# Side-chain swaps in a minibinder against E. coli YbaB

The target was the nucleoid-associated protein YbaB from Escherichia coli.

Target sequence: MFGKGGLGNLMKQAQQMQEKMQKMQEEIAQLEVTGESGAGLVKVTINGAHNCRRVEIDPSLLEDDKEMLEDLVAAAFNDAARRIEETQKEKMASVSSGMQLPPGFKMPF

Starting binder: SEAERLEREALRLLAELRGQVDHFMRIAEDPGGYSPAERRLAYQIAMAYRALARFVERIIAGARS

Modelled complex:
Amino acid sequence: MFGKGGLGNLMKQAQQMQEKMQKMQEEIAQLEVTGESGAGLVKVTINGAHNCRRVEIDPSLLEDDKEMLEDLVAAAFNDAARRIEETQKEKMASVSSGMQLPPGFKMPF
Amino acid sequence: SEAERLEREALRLLAELRGQVDHFMRIAEDPGGYSPAERRLAYQIAMAYRALARFVERIIAGARS
């Protein structure tokens, strides 16, 4: 059993960890990634809620093969979806690895 | 007293943490409102808050003993 001064230090550490969790939530909410296909000819930008924010298509694709354009857009979106999941996972792991964890506390991930 | 103040602070923090658990669990359990990826992330966040809430519960128990 810790002394009362020791409990004060544990409480401060718990409050600091809550602040870091709140900051992580804010960073995840602001997250945007750009997926690509066709060596960069198509770019799709999505946010942490998977809303599409922007599609950029190289003009060279607009005059030829419609089916190729459609495939490249789908591929760029799928690349963005993979990237957002990877980035969110890295953000969560970064919070865990950079913390001074209180005794007896374990991150569930 | 300092012990009483510490207990009040810990109880306030615990209430805040439990609110966060509830908030993110509602997201994690709502397939009509959120994608599978969003629900997985919300579950992980909820579990992180739950782990911290359990730690604060131990602080409260220590302050009362």
């Amino acid at each position: 059993m810790f002394g009362k001064g020791g409990l004060g230090n544990l409480m401060k550490q718990a409050q600091q960890m809550q602040e870091k969790m709140q900051k992580m939530q804010e960073e995840i909410a602001q997250l945007e990634v750009t997926g690509e296909s066709g060596a960069g000819l198509v770019k799709v930008t999505i946010n942490g809620a998977h809303n599409c924010r922007r599609v950029e298509i190289d003009p060279s694709l607009l005059e030829d093969d419609k089916e190729m354009l459609e495939d490249l857009v789908a591929a760029a979106f799928n690349d963005a979806a993979r990237r957002i999941e990877e980035t969110q996972k890295e953000k969560m792991a970064s919070v865990s690895s950079g913390m001074q964890l209180p005794p007896g506390f374990k991150m569930p991930f | 007293s300092e012990a009483e103040r510490l207990e009040r602070e810990a109880l306030r923090l615990l209430a805040e943490l439990r609110g966060q658990v509830d908030h993110f669990m509602r997201i994690a359990e709502d397939p009509g409102g959120y994608s599978p990826a969003e629900r997985r992330l919300a579950y992980q966040i909820a579990m992180a808050y739950r782990a911290l809430a359990r730690f604060v519960e131990r602080i409260i128990a220590g302050a009362r003993s």

All structures and changes in binding described here came from computation, not from measurement.

## Round 1: F55->L

With F55->L in its second helix, the binder was predicted to bind much more tightly. Phenylalanine had rested against the target's L10, A14, P102 and F105, and leucine stayed against P102 and F105. The contacts did not explain so large a gain, though leucine may have fitted more easily between the target's helix and loop. The swap was kept.

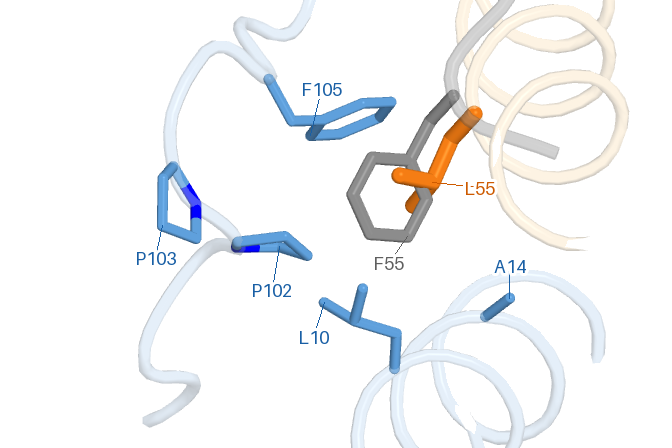
F55->L near target L10, A14, P102 and F105, with the old side chain in gray, the new one in orange and target residues in blue. Here and below, any dashes link polar atoms that lie close in one sampled model; a bond that most other predictions lack is treated as absent in the text.

## Round 2: E16->K

Computed binding went up with E16->K in the first helix, and this swap was also carried forward. Glutamate had hydrogen-bonded to target Q18, whereas lysine lay against that residue. Its long, partly nonpolar side chain may have covered the surface well enough to outweigh the lost bond.

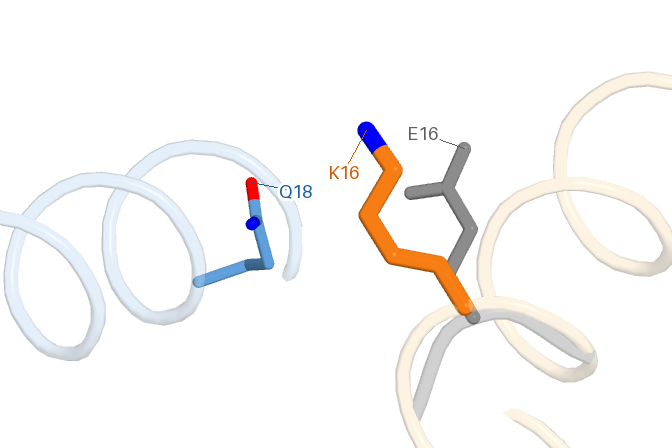
E16->K beside target Q18.

## Round 3: L13->N

L13->N, also in the first helix, came out far behind in the prediction and was dropped. Leucine had nestled among M11, A14, Q15 and Q18 on the target's helix. The asparagine variant could not be placed reliably, so its contacts were unknown. A small polar amide was probably a poor substitute for a hydrophobic anchor.

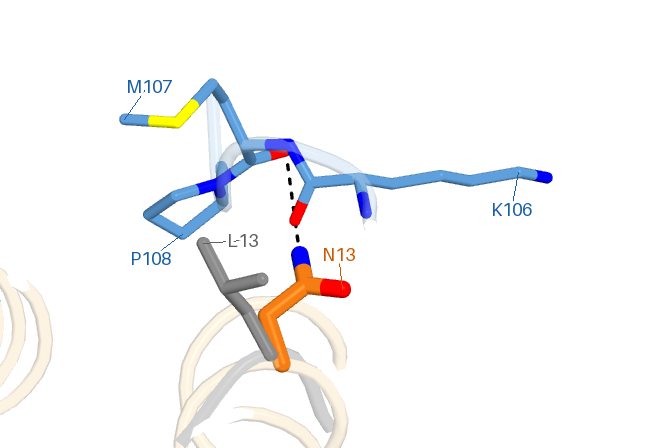
L13->N, with the old binder overlaid on the new pose and target K106, M107 and P108 drawn.

## Round 4: L55->I

The L55->I variant was expected to be a weaker binder than the best design so far, so leucine stayed. In this comparison leucine touched target L10, P102 and F105, and isoleucine traded P102 for G104. The two residues are equal in size, which suggested that shape mattered: isoleucine branches closer to the backbone.

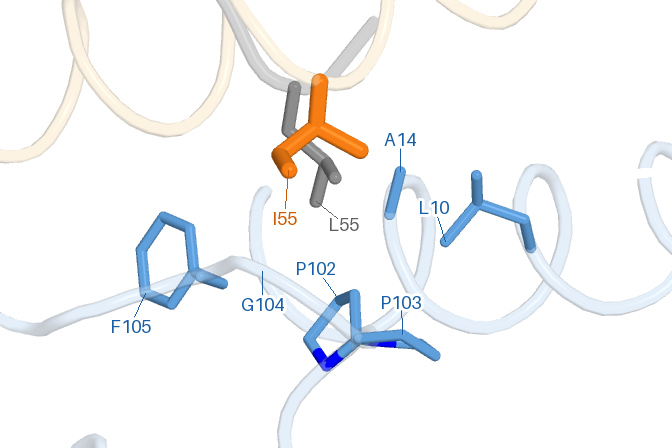
L55->I among target L10, P102, G104 and F105.

## Round 5: L55->Y

At the same position, L55->Y was computed to be unfavorable and was set aside. Tyrosine lay along the target's loop from P102 to F105 and hydrogen-bonded to the backbone of P103, but it lacked leucine's contact with target L10. The new bond apparently did not make up for a poorer fit of the bulky ring.

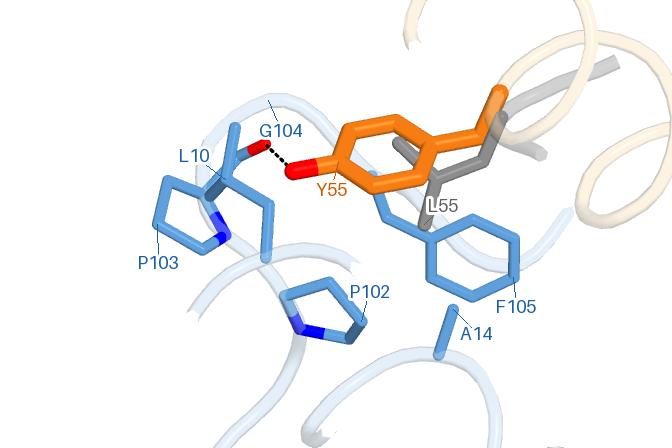
L55->Y with target L10, A14 and the loop from P102 to F105.

## Round 6: G32->E

G32->E, in the loop between the binder's helices, left computed binding about level and was not adopted. Neither glycine nor glutamate made lasting contact with the target, so the added charge presumably had nothing to act on.

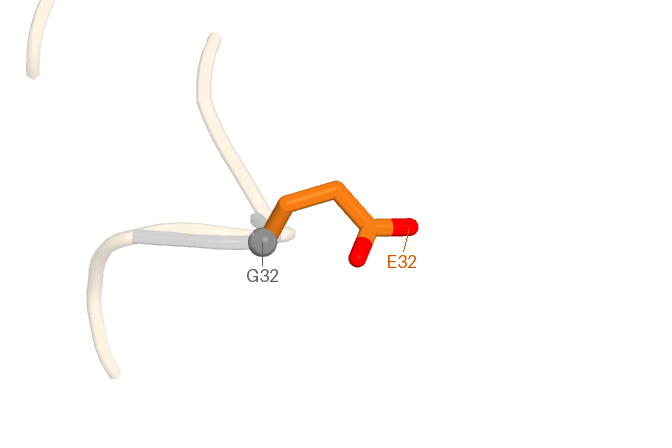
G32->E, with no target residue near enough to draw.

## Round 7: A10->F

Computed binding went down sharply with A10->F in the first helix, and alanine was retained. Its methyl group had sat against target M11. With phenylalanine, no dependable arrangement of the complex emerged. A likely reading was that the helices approached too closely here to admit a ring.

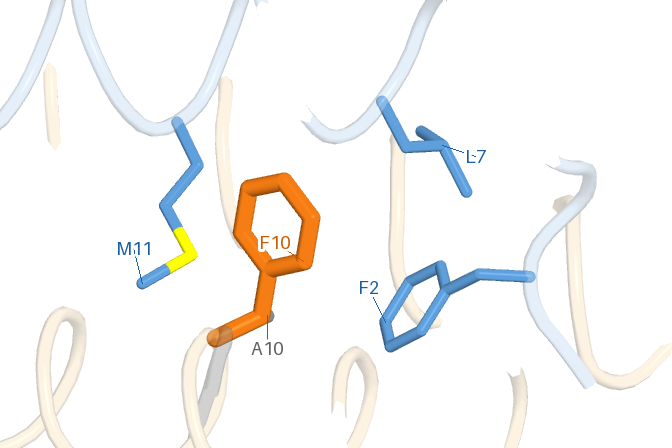
A10->F, with the old binder superimposed on the new pose and target F2, L7 and M11 drawn.

## Round 8: R58->M

R58->M, toward the end of the second helix, came out ahead in the prediction and became part of the best design so far. Arginine had hydrogen-bonded to the backbone of target P103. Methionine instead leaned on target F2 and P102, nonpolar residues that plausibly suited a flexible, uncharged side chain. The backbone of binder A63 also gained a hydrogen bond to target K4.

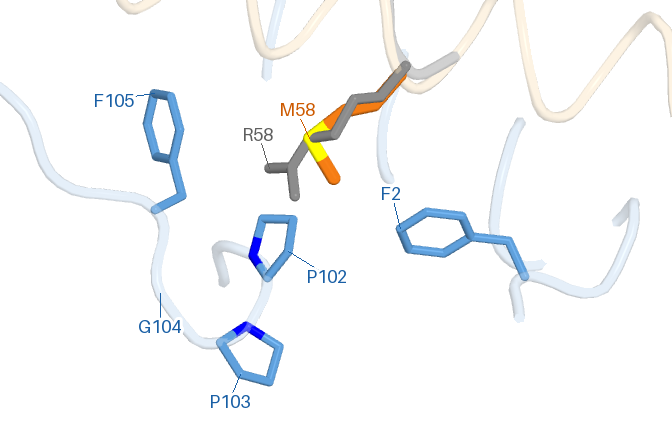
R58->M near target F2, P102 and P103.

## Round 9: L55->F

With the starting residue restored by L55->F, the design was predicted to bind more weakly, so leucine remained. Both side chains touched target L10, A14, P102 and F105, but binder M58 lost its hold on target F2 and P102. The ring may have fitted less comfortably and disturbed the neighboring packing, in line with the first round.

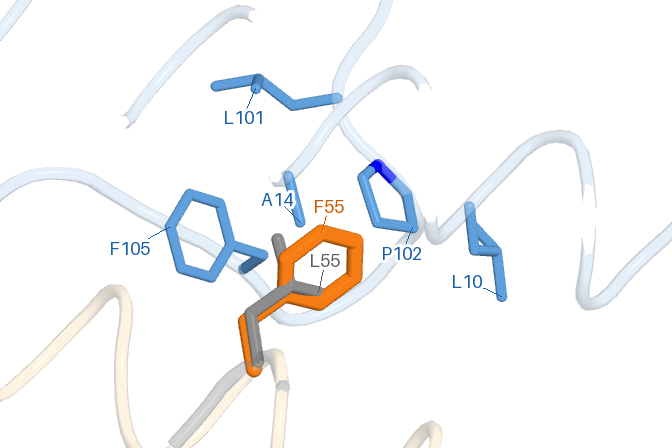
L55->F among target L10, A14, P102 and F105.

## Round 10: E38->L

Near the start of the second helix, E38->L was computed to be unfavorable and was discarded. Glutamate had rested against target A49, which leucine only grazed, and binder S35 lost its hydrogen bond to the backbone of that alanine. A polar residue may have been better suited to this edge of the interface.

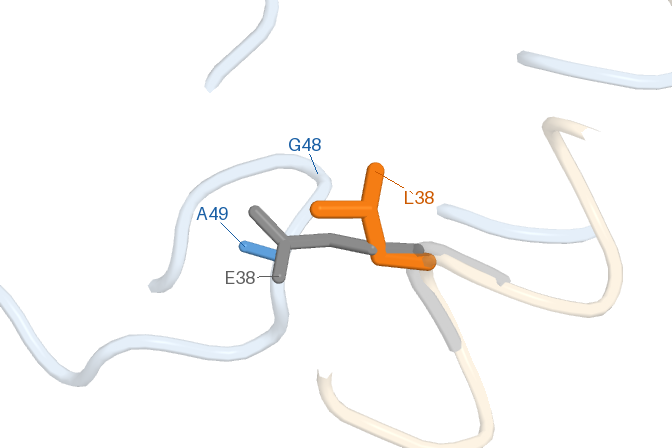
E38->L beside target G48 and A49.

## Round 11: Y49->K

Y49->K, midway along the binder's second helix, came out roughly even in the prediction and was not kept. Tyrosine had touched target M21 and Q25, with a hydrogen bond to Q25. Lysine preserved the bond but gave up M21. Binder L52 picked up that methionine, perhaps offsetting the loss.

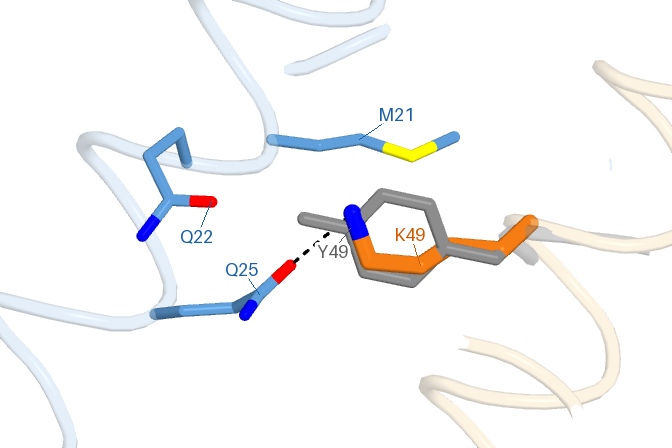
Y49->K facing target M21, Q22 and Q25.

## Round 12: Y49->F

The Y49->F variant was expected to bind about as well as the best design so far, which stayed in place. Lacking the hydroxyl, phenylalanine let go of target Q25 while still touching M21. This suggested that the hydrogen bond contributed little overall.

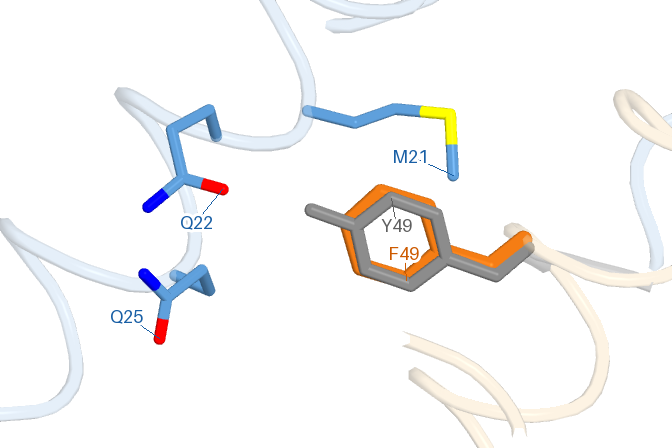
Y49->F near target M21, Q22 and Q25.

## Round 13: Y49->N

Y49->N made no clear difference to computed binding, and tyrosine was retained. The much smaller asparagine reached target M21 but not Q25. As in the other swaps here, binder L52 gained contact with target M21, which may have helped the site tolerate such different residues.

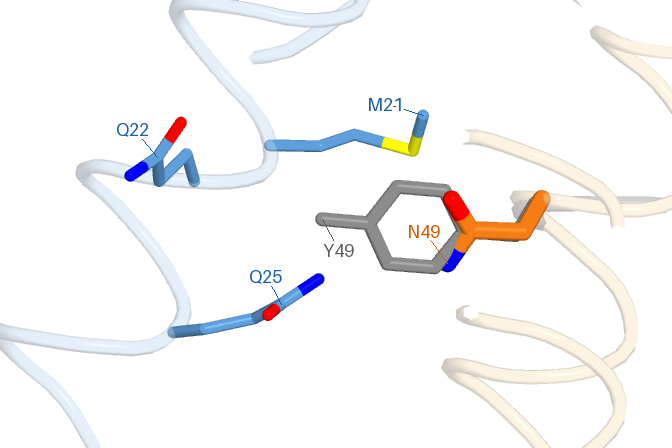
Y49->N alongside target M21, Q22 and Q25.

## Round 14: A51->F

A51->F in the second helix came out behind in the prediction and was rejected. Alanine had touched only target F105, while phenylalanine also reached M17, L101, K106, M107 and P108. Elsewhere, binder L41 parted from target M92, and binder A48 from target P108. The ring may have acted as a wedge, gaining neighbors at the expense of the overall fit.

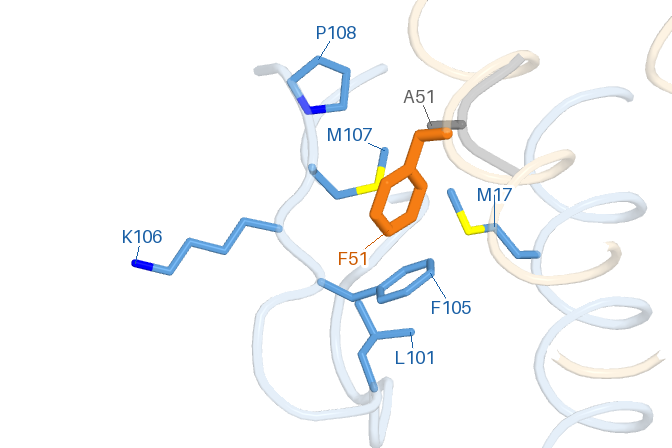
A51->F with target M17, L101 and the stretch from F105 to P108.

## Round 15: A37->L

A37->L, at the beginning of the second helix, was computed to be about neutral and was not taken up. Both residues touched target H50, so the extra bulk found no new partner. The salt bridge from binder R40 to target E85 was among the contacts lost, and it was unclear why those losses cost so little.

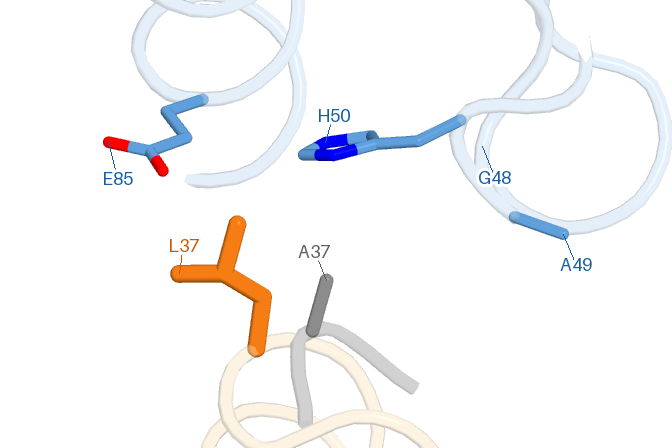
A37->L near target A49, H50 and E85.

## The resulting design: F55->L + E16->K + R58->M

The best design overall carried F55->L + E16->K + R58->M. It was predicted to bind far more tightly than the start, and its interface was modelled with confidence.

Final binder: SEAERLEREALRLLAKLRGQVDHFMRIAEDPGGYSPAERRLAYQIAMAYRALARLVEMIIAGARS

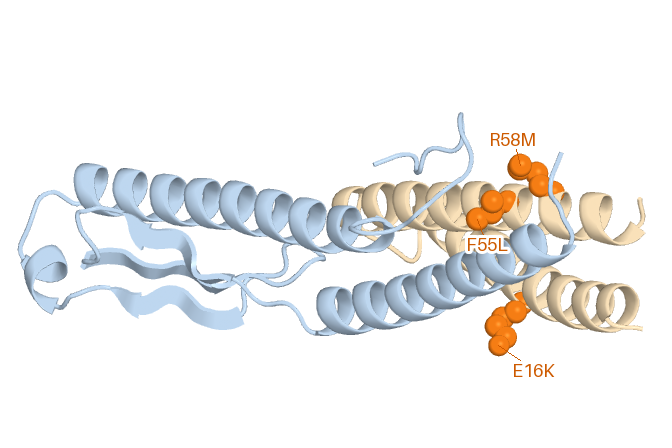
The whole final complex, with the target in pale blue, the binder in pale orange and the side chains changed from the start as orange spheres.

## What the predictions favored against YbaB

The modelled interface was largely hydrophobic. Binder L6, A10, L13, L17, L52 and I59 lined the target's helix from L7 to Q18, while binder M47, A48, A51, L55 and M58 met its C-terminal loop. Farther along, binder L41 sat against target I28, Q88 and M92. Polar links ran from binder S35 to target A49, from binder R40 to target E85, and from the binder's C-terminal backbone to target K4.

Among the binder positions tested, the predictions favored leucine at 13, small side chains at 10 and 51, and leucine over isoleucine or an aromatic at 55. They also preferred methionine to arginine at 58, glutamate to leucine at 38, and lysine to glutamate at 16, although K16 made no steady contact in the final model. Positions 32, 37 and 49 tolerated the replacements tried.

The largest predicted penalties came from asparagine at binder position 13 and phenylalanine at 10, making those the main changes to avoid. Rings at 51 and 55 were also disfavored, even when they brought extra contacts or a hydrogen bond.